Designing a minibinder against a phage protein from Enterobacterales

Target, a phage protein from Enterobacterales: MKNNNLNICDVISAATYSRQLNALLQNIFINGAEGCEKDNELLGLAYDIAGKVCIFMDKLEKENNK

Starting binder: SRAAIRQHKRLRKVAVKLRDMFKRIREEDEDEEIAEEAKEFEKDLDIMIEALDIRIAALKKGANPASPATLKRLAELKAMLN

Predicted structure:
């Protein structure tokens, strides 16, 4: 953990938020939320971004645990 | 519907919190590699927030979010992610 201005709790919180984002998007895809198409490309874009964020936050979280 | 609007607003709120975290990392972290990655994710989350705003507006109007104008903007947003 070198000169990082973020404490480990903030990194864990951000990783938790990214997992929450993924869970909310998955729920919308499975249930087809009222007024939404299951295969909405806009929600697919959001899901792809959320996945990339989760991968990065998992990496950052692991590095801070060393 | 009102429930769908609320769900998308909740997504937007989480995305904004994450975008703000990446902004702080970009501005405050002395590790240039980490700051550069945070800059790219800040950009990606700004794109996600715009996409959610488009969808929320369509839901409020009861409009079909698959309109030709919306699909064109979505394609532009997808290109910006590359």

However plausible they look, the structures and binding effects below are all computed, not measured.

Candidate 1. Swapping binder Asp29 to Asn, Pro65 to Val and Leu74 to Tyr likely leaves complex formation about unchanged. Tyr74 keeps the leucine's contact with target Leu42 and adds target Glu41, Val65 reaches target Asp39, and Asn29 only grazes the target's N-terminal loop. The added contacts bring no clear benefit, so the starting design remains the running best.

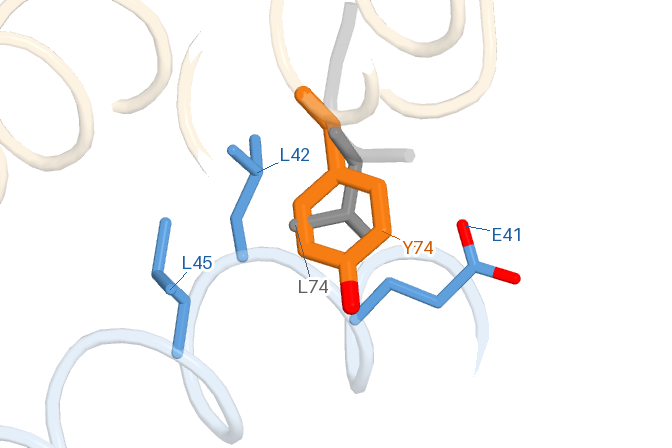
Binder Leu74 to Tyr, with the old side chain in gray, the new one in orange, and target Glu41, Leu42 and Leu45 in blue. The close-ups each come from a single predicted structure, whose polar contacts are dashed; a bond that most other predictions lack is treated as absent in the text.

Candidate 2. Following Glu30 to Gln, Ala51 to Met, Leu59 to Arg and Pro65 to Met, the binder is predicted to bind more weakly. It cannot be placed reliably on the target, so its new contacts are unknown. Of the original residues, only Ala51 sits firmly against the target, at Leu42. Methionine may crowd that spot, though no swap is tested alone. All are dropped.

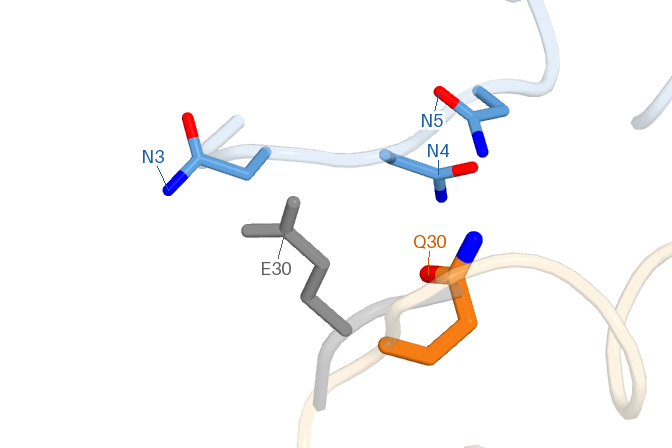
Binder Glu30 to Gln, overlaid on the earlier design's pose, with target Asn3, Asn4 and Asn5.

Candidate 3. The predicted consequence of Ile54 to Leu and Arg55 to Glu is strengthened binding. In the binder's second helix, Leu54 rests on target Leu42, where isoleucine had no lasting contact. Glu55 trades arginine's packing against target Leu42 and Leu43 for a hydrogen bond to target Asn40. Binder His8, Ile47 and Thr70 also pick up target Leu43, Ile49 and Leu42, respectively, while binder Ser1 loses its hydrogen bond to target Glu34. Adding a polar anchor while keeping the leucines covered may explain the gain. Both swaps carry forward.

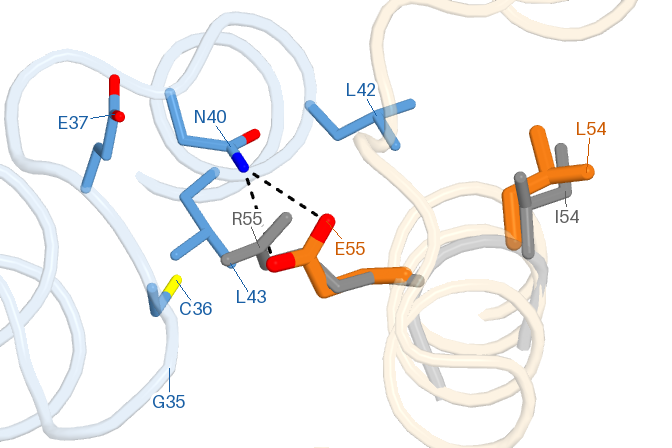
Binder Arg55 to Glu and Ile54 to Leu, with target residues including Asn40, Leu42 and Leu43.

Candidate 4. Glu37 to Ile with Asp44 to Glu is likely a wash. Binder Ile37 stays against target Phe56 but cannot keep the salt bridge to target Lys59. The longer Glu44 retains the bridge to target Lys52 and reaches target Ile49. Loss and gain may cancel, or both may be minor, and the running best stands.

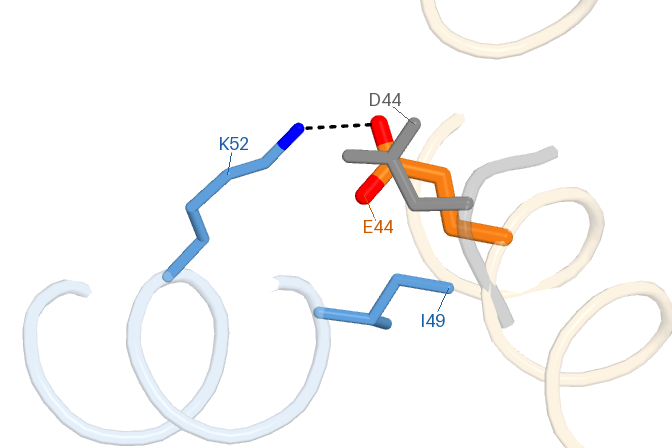
Binder Asp44 to Glu, with target Ile49 and Lys52.

Candidate 5. Carrying Leu74 to Phe and Lys78 to Met, the binder is expected to interact more weakly than the running best. These third-helix positions keep their partners: target Glu41, Leu42 and Leu45 for Phe74, and target Leu45 for Met78. Binder Thr70 comes off target Leu42, perhaps because of the nearby ring, but the contacts otherwise explain little. Neither swap is kept.

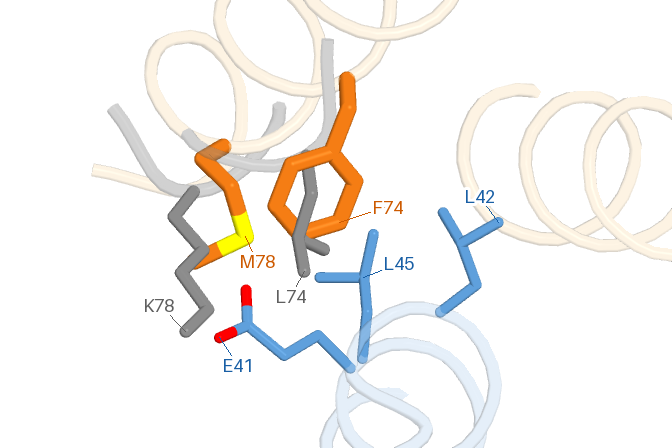
Binder Leu74 to Phe and Lys78 to Met, with target Glu41, Leu42 and Leu45.

Candidate 6. For the variant with Ala3 to Lys, Glu30 to Leu and Leu54 to Gly, predicted affinity declines sharply. No dependable complex emerges. In the running best, binder Glu30 lies against target Asn4 and binder Leu54 against target Leu42. Glycine removes that hydrophobic side chain and tends to destabilize helices, making it a reasonable but unproven suspect. The set is discarded.

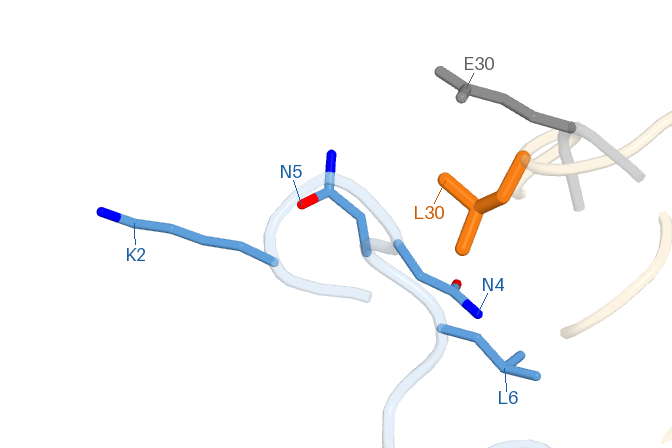
Binder Glu30 to Leu, with target Lys2, Asn4, Asn5 and Leu6.

Candidate 7. Phe22 to Tyr with Ile47 to Ala likely disfavors complex formation strongly. The variant's position on the target is uncertain. Binder Phe22 normally sits among target Val53, Phe56 and Met57, a greasy patch where a hydroxyl could be costly to bury. Alanine also trims away the side chain that reaches target Ile49. Either could be responsible, and both are left behind.

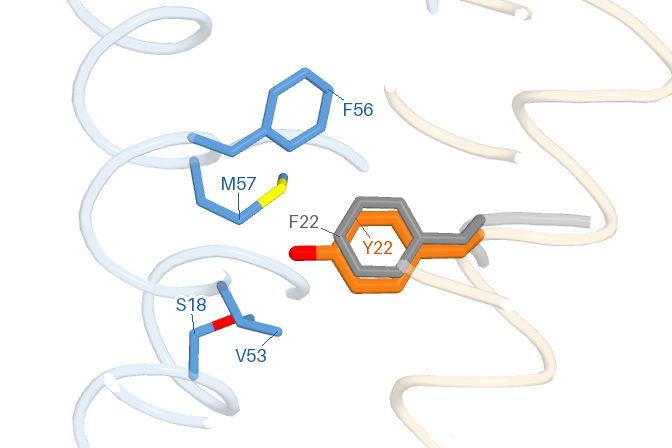
Binder Phe22 to Tyr, with target Ser18, Val53, Phe56 and Met57.

Candidate 8. Following Arg10 to Ile and Asp44 to Asn, the binder is predicted to bind about as strongly as before. Binder position 10 gives up a glancing contact with target Leu24. Neutral Asn44 loses the salt bridge to target Lys52 and merely brushes target Ile49, which suggests that this charge pair is dispensable. The running best is unchanged.

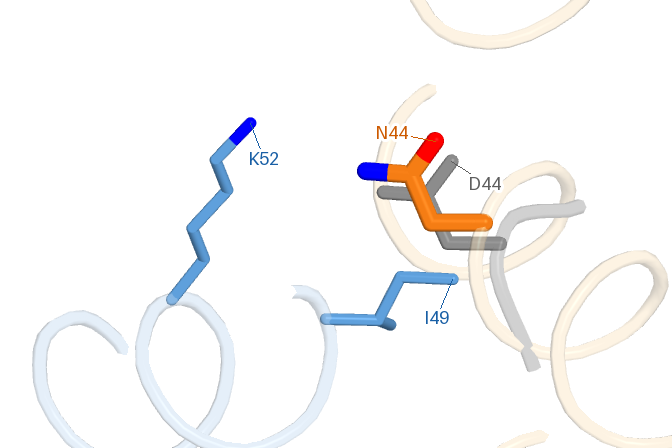
Binder Asp44 to Asn, with target Ile49 and Lys52.

Candidate 9. The computed consequence of Met21 to Phe, Met48 to Ala and Lys78 to Tyr is greatly strengthened binding. Where binder Met21 reached only target Asp10 and Ala14, the phenyl ring also meets the hydrophobic target residues Leu6, Val11, Met57 and Leu60, apparently filling a pocket more fully. Ala48 keeps target Ala46 and Ile49 while releasing target Leu21 and Ala50. Tyr78 still lies on target Leu45 and adds hydrogen bonds to its backbone and to target Asp48. Binder Glu37 loses its bridge to target Lys59. The credit cannot be divided, and all three swaps enter the running best.

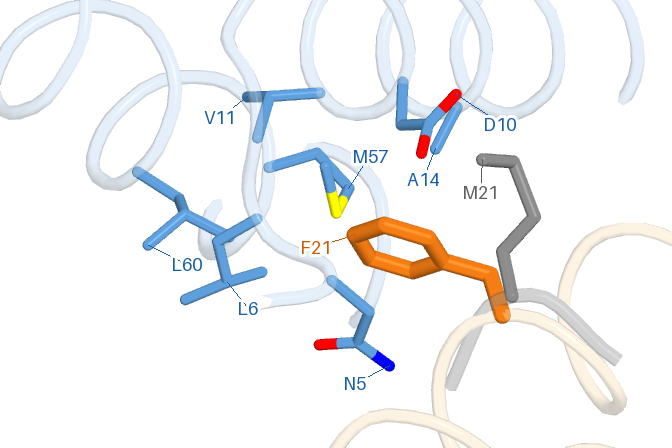
Binder Met21 to Phe, with target residues including Leu6, Val11, Ala14, Met57 and Leu60.

Candidate 10. Combining His8 to Val, Leu18 to Met, Pro65 to Leu and Tyr78 to Asp is likely a setback. Val8 loses histidine's contacts with target Cys36 and Leu43. Asp78 forfeits tyrosine's hydrogen bonds, hardly reaches target Leu45, and may repel target Asp48. Met18 exchanges target Leu21 for Met57, and Leu65 settles on target Asn40 and Leu42, seemingly without making up the losses. None is retained.

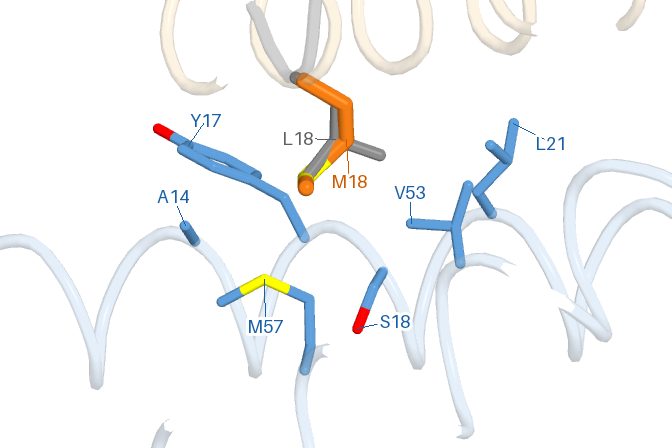
Binder Leu18 to Met, with target residues including Ala14, Tyr17, Ser18, Leu21 and Met57.

Candidate 11. Carrying Ile25 to Val and Tyr78 to Arg, the binder forms a modelled interaction that roughly matches that of the running best. Val25 still touches target Leu6. Arg78 lies along target Leu45 and replaces tyrosine's hydrogen bonds with a salt bridge to target Asp48, so a long stem with a charged tip seems a workable alternative. The running best keeps Ile25 and Tyr78.

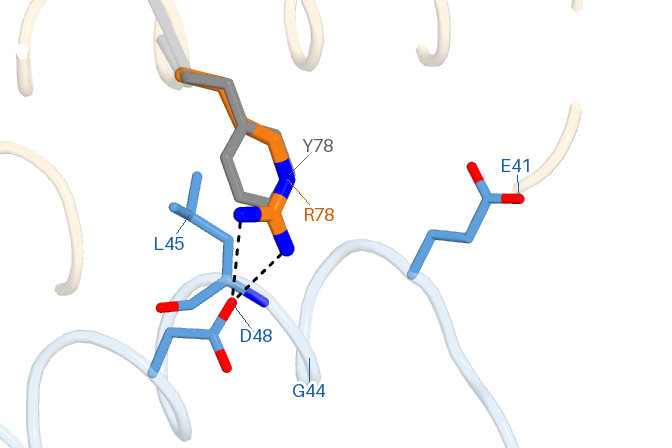
Binder Tyr78 to Arg, with target Glu41, Gly44, Leu45 and Asp48.

Candidate 12. With Arg24 to Tyr, Glu55 to Leu and Pro65 to Ala, computed affinity declines. Tyr24 gains a hydrogen bond to the backbone of target Asn5, while Ala65 loses proline's faint contacts. Leu55 spreads over target Cys36, Leu42 and Leu43 but cannot hydrogen-bond to target Asn40, and binder His8 comes away from target Leu43. Those losses may outweigh the added packing. The swaps are set aside.

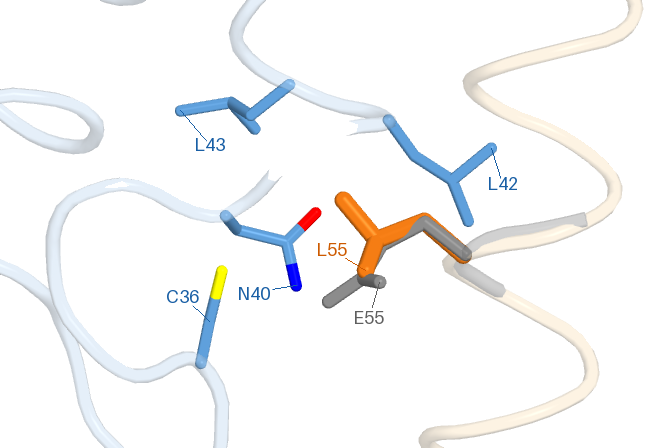
Binder Glu55 to Leu, with target Cys36, Asn40, Leu42 and Leu43.

Candidate 13. Together, Glu55 to Ile, Leu77 to Val and Tyr78 to Val likely disfavor complex formation by a wide margin. Again a hydrophobic residue at binder position 55 loses the bond to target Asn40, and binder His8 leaves target Leu43. Both valines also fall short of target Leu45, and tyrosine's hydrogen bonds disappear. This loosening of the third helix's grip could account for the larger drop. Nothing carries forward.

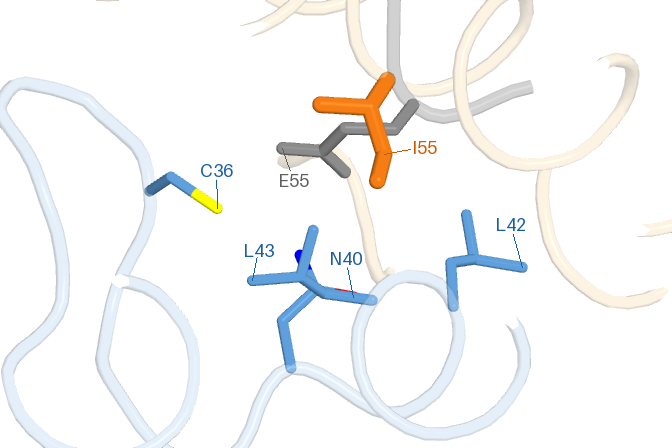
Binder Glu55 to Ile, with target Cys36, Asn40, Leu42 and Leu43.

Candidate 14. Following Ile34 to Leu, Ala48 to Arg, Pro65 to Ala and Tyr78 to Met, the binder is expected to bind far more weakly. Without a trustworthy bound structure, only the old contacts offer clues. Arg48 would push a large charged group toward nonpolar target Ala46 and Ile49, and Met78 could not reproduce tyrosine's hydrogen bonds. The running best stays.

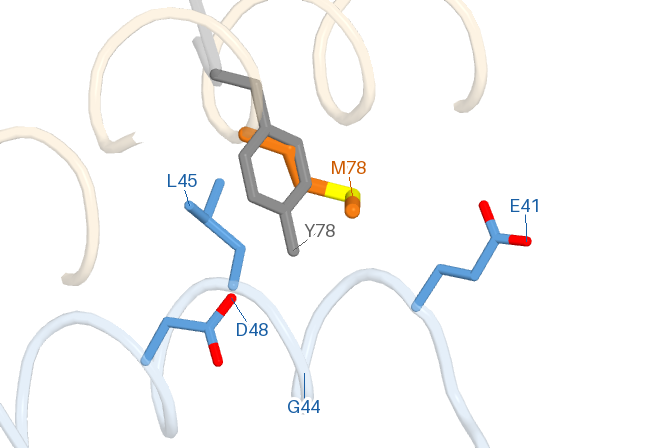
Binder Tyr78 to Met, overlaid on the earlier design's pose, with target Glu41, Gly44, Leu45 and Asp48.

Candidate 15. The predicted consequence of Ala4 to His, His8 to Met and Ala48 to Phe is much weakened binding. Yet Phe48 adds target Leu21 and Leu25 to alanine's partners, His4 reaches target Ala33, and Met8 trades target Cys36 for Ile28. Binder Ala51 loses target Leu42, so the rigid ring may wedge the helices apart, though the contacts do not settle the cause. The candidate is dropped.

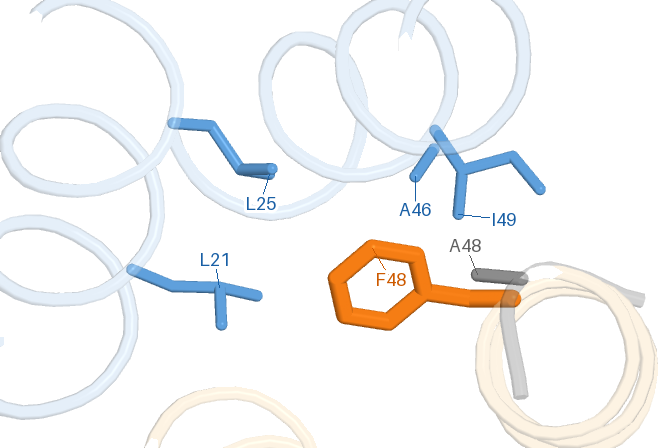
Binder Ala48 to Phe, with target Leu21, Leu25, Ala46 and Ile49.

Candidate 16. Ser1 to Tyr with Leu71 to Met is likely a major setback. Where serine only skimmed target Glu34, Tyr1 hydrogen-bonds to it through the binder backbone and rests on target Gly35. Met71, like leucine, scarcely meets target Glu41. Binder Tyr78 loses its hydrogen bond to target Asp48, but that hardly explains so large a fall. Neither swap survives.

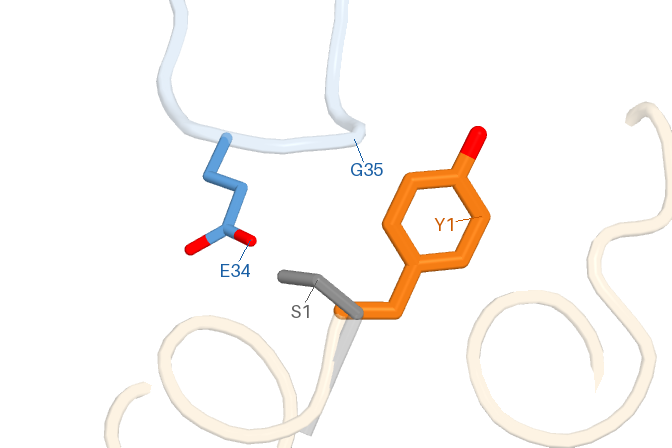
Binder Ser1 to Tyr, with target Glu34 and Gly35.

Candidate 17. Carrying Gln7 to Phe, Leu11 to Ile, Arg24 to Leu and Glu28 to Arg, the binder is predicted to hold the target about as well as the running best. Phe7 keeps target Ile28 and adds target Leu24. Ile11 lets go of target Leu21, which binder Ala15 picks up, and binder positions 24 and 28 stay peripheral. Binder Tyr78 loses its bond to the backbone of target Leu45. The packing seems mostly redistributed, and the swaps are not adopted.

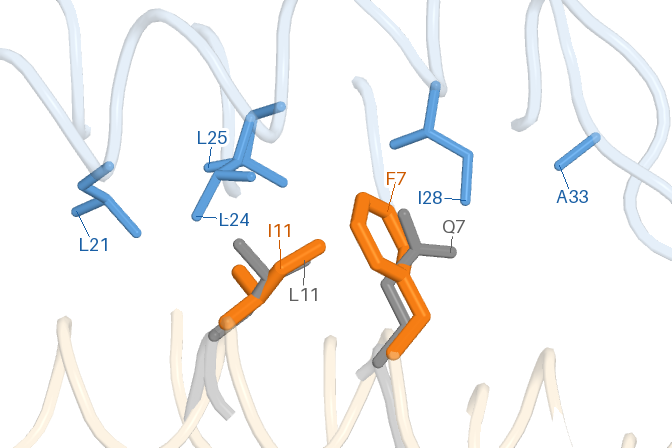
Binder Leu11 to Ile and Gln7 to Phe, with target Leu21, Leu24, Leu25, Ile28 and Ala33.

Candidate 18. For the variant with Gln7 to Arg, Lys17 to Ile and Ile34 to Leu, predicted affinity improves. Arg7 keeps target Ile28 and extends a hydrogen bond to the backbone of target Glu34. Ile17 offers the ring of target Tyr17 a wholly nonpolar neighbor in place of lysine, and Leu34 reaches target Leu6, where isoleucine had no stable partner. Each could contribute, and all three join the running best.

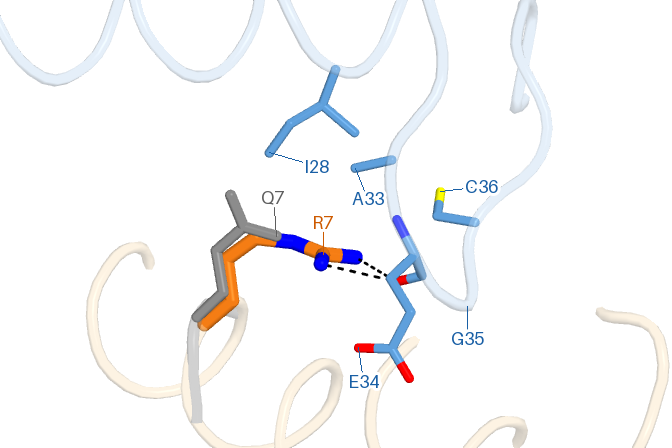
Binder Gln7 to Arg, with target Ile28, Ala33, Glu34, Gly35 and Cys36.

Candidate 19. Swapping Leu59 to Val, Asn64 to Ser, Ala66 to Pro and Tyr78 to Arg likely favors complex formation. Arg78 stays on target Leu45 and turns the hydrogen bond with target Asp48 into a salt bridge. Val59 and Ser64 only graze the target, and Pro66 has no consistent contact, but binder Ala4 and Leu11 gain target Gly35 and Leu25, respectively. Since candidate 11 includes Arg78 without a gain, the benefit may depend on the other changes, perhaps proline stiffening the binder's loop. All four are kept.

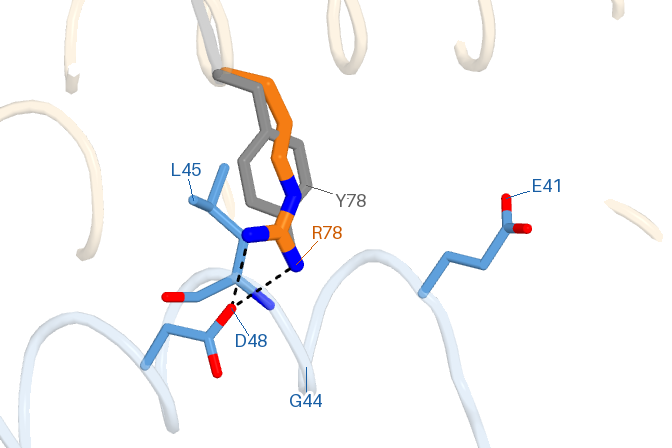
Binder Tyr78 to Arg, beside target Glu41, Gly44, Leu45 and Asp48.

The best design overall is candidate 19, which accumulates the swaps of candidates 3, 9, 18 and 19 and is predicted to bind far better than the start.

Final binder: SRAAIRRHKRLRKVAVILRDFFKRIREEDEDEELAEEAKEFEKDLDIAIEALDLEIAAVKKGASPPSPATLKRLAELRAMLN

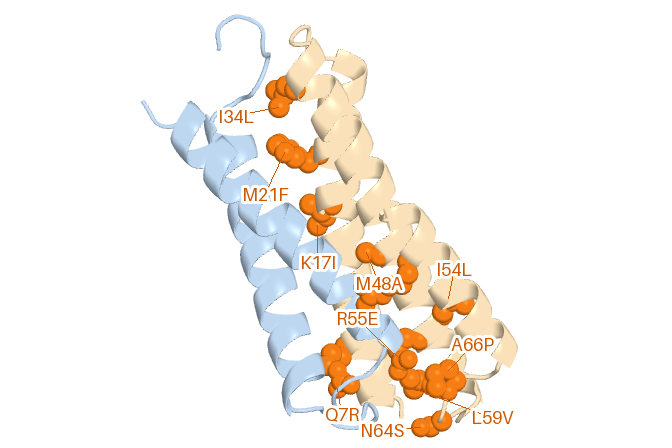
The final complex, with the target in pale blue, the binder in pale orange, and side chains that differ from the start as orange spheres.

For this target, the predictions favor a closely fitted hydrophobic face. On the binder's first helix, Phe21 and Phe22 cover the patch around target Val11, Ala14, Val53, Phe56, Met57 and Leu60, while aliphatic residues at positions 11, 14, 17 and 18 follow target Tyr17, Leu21, Leu24 and Leu25. On the second helix, they favor a small alanine at 48 facing target Ala46 and Ile49. Binder Ile47, Leu54, Leu74 and Leu77 together cover target Leu42, Leu45 and Ile49.

At the edges, the favored side chains both pack and make a polar bond: binder Arg7 to the backbone of target Glu34, binder Glu55 to target Asn40, and Arg or Tyr at binder position 78, lying across target Leu45 to reach target Asp48. Salt bridges to target Lys52 and Lys59 appear less important.

On the binder, the predictions argue against Phe or Arg at 48, Leu or Ile at 55, and short, acidic or purely nonpolar residues at 78. Tyr22, Ala47 and Gly54 are also suspect. Because every swap comes in a group, these preferences are inferences, and extra contacts alone do not guarantee stronger predicted binding.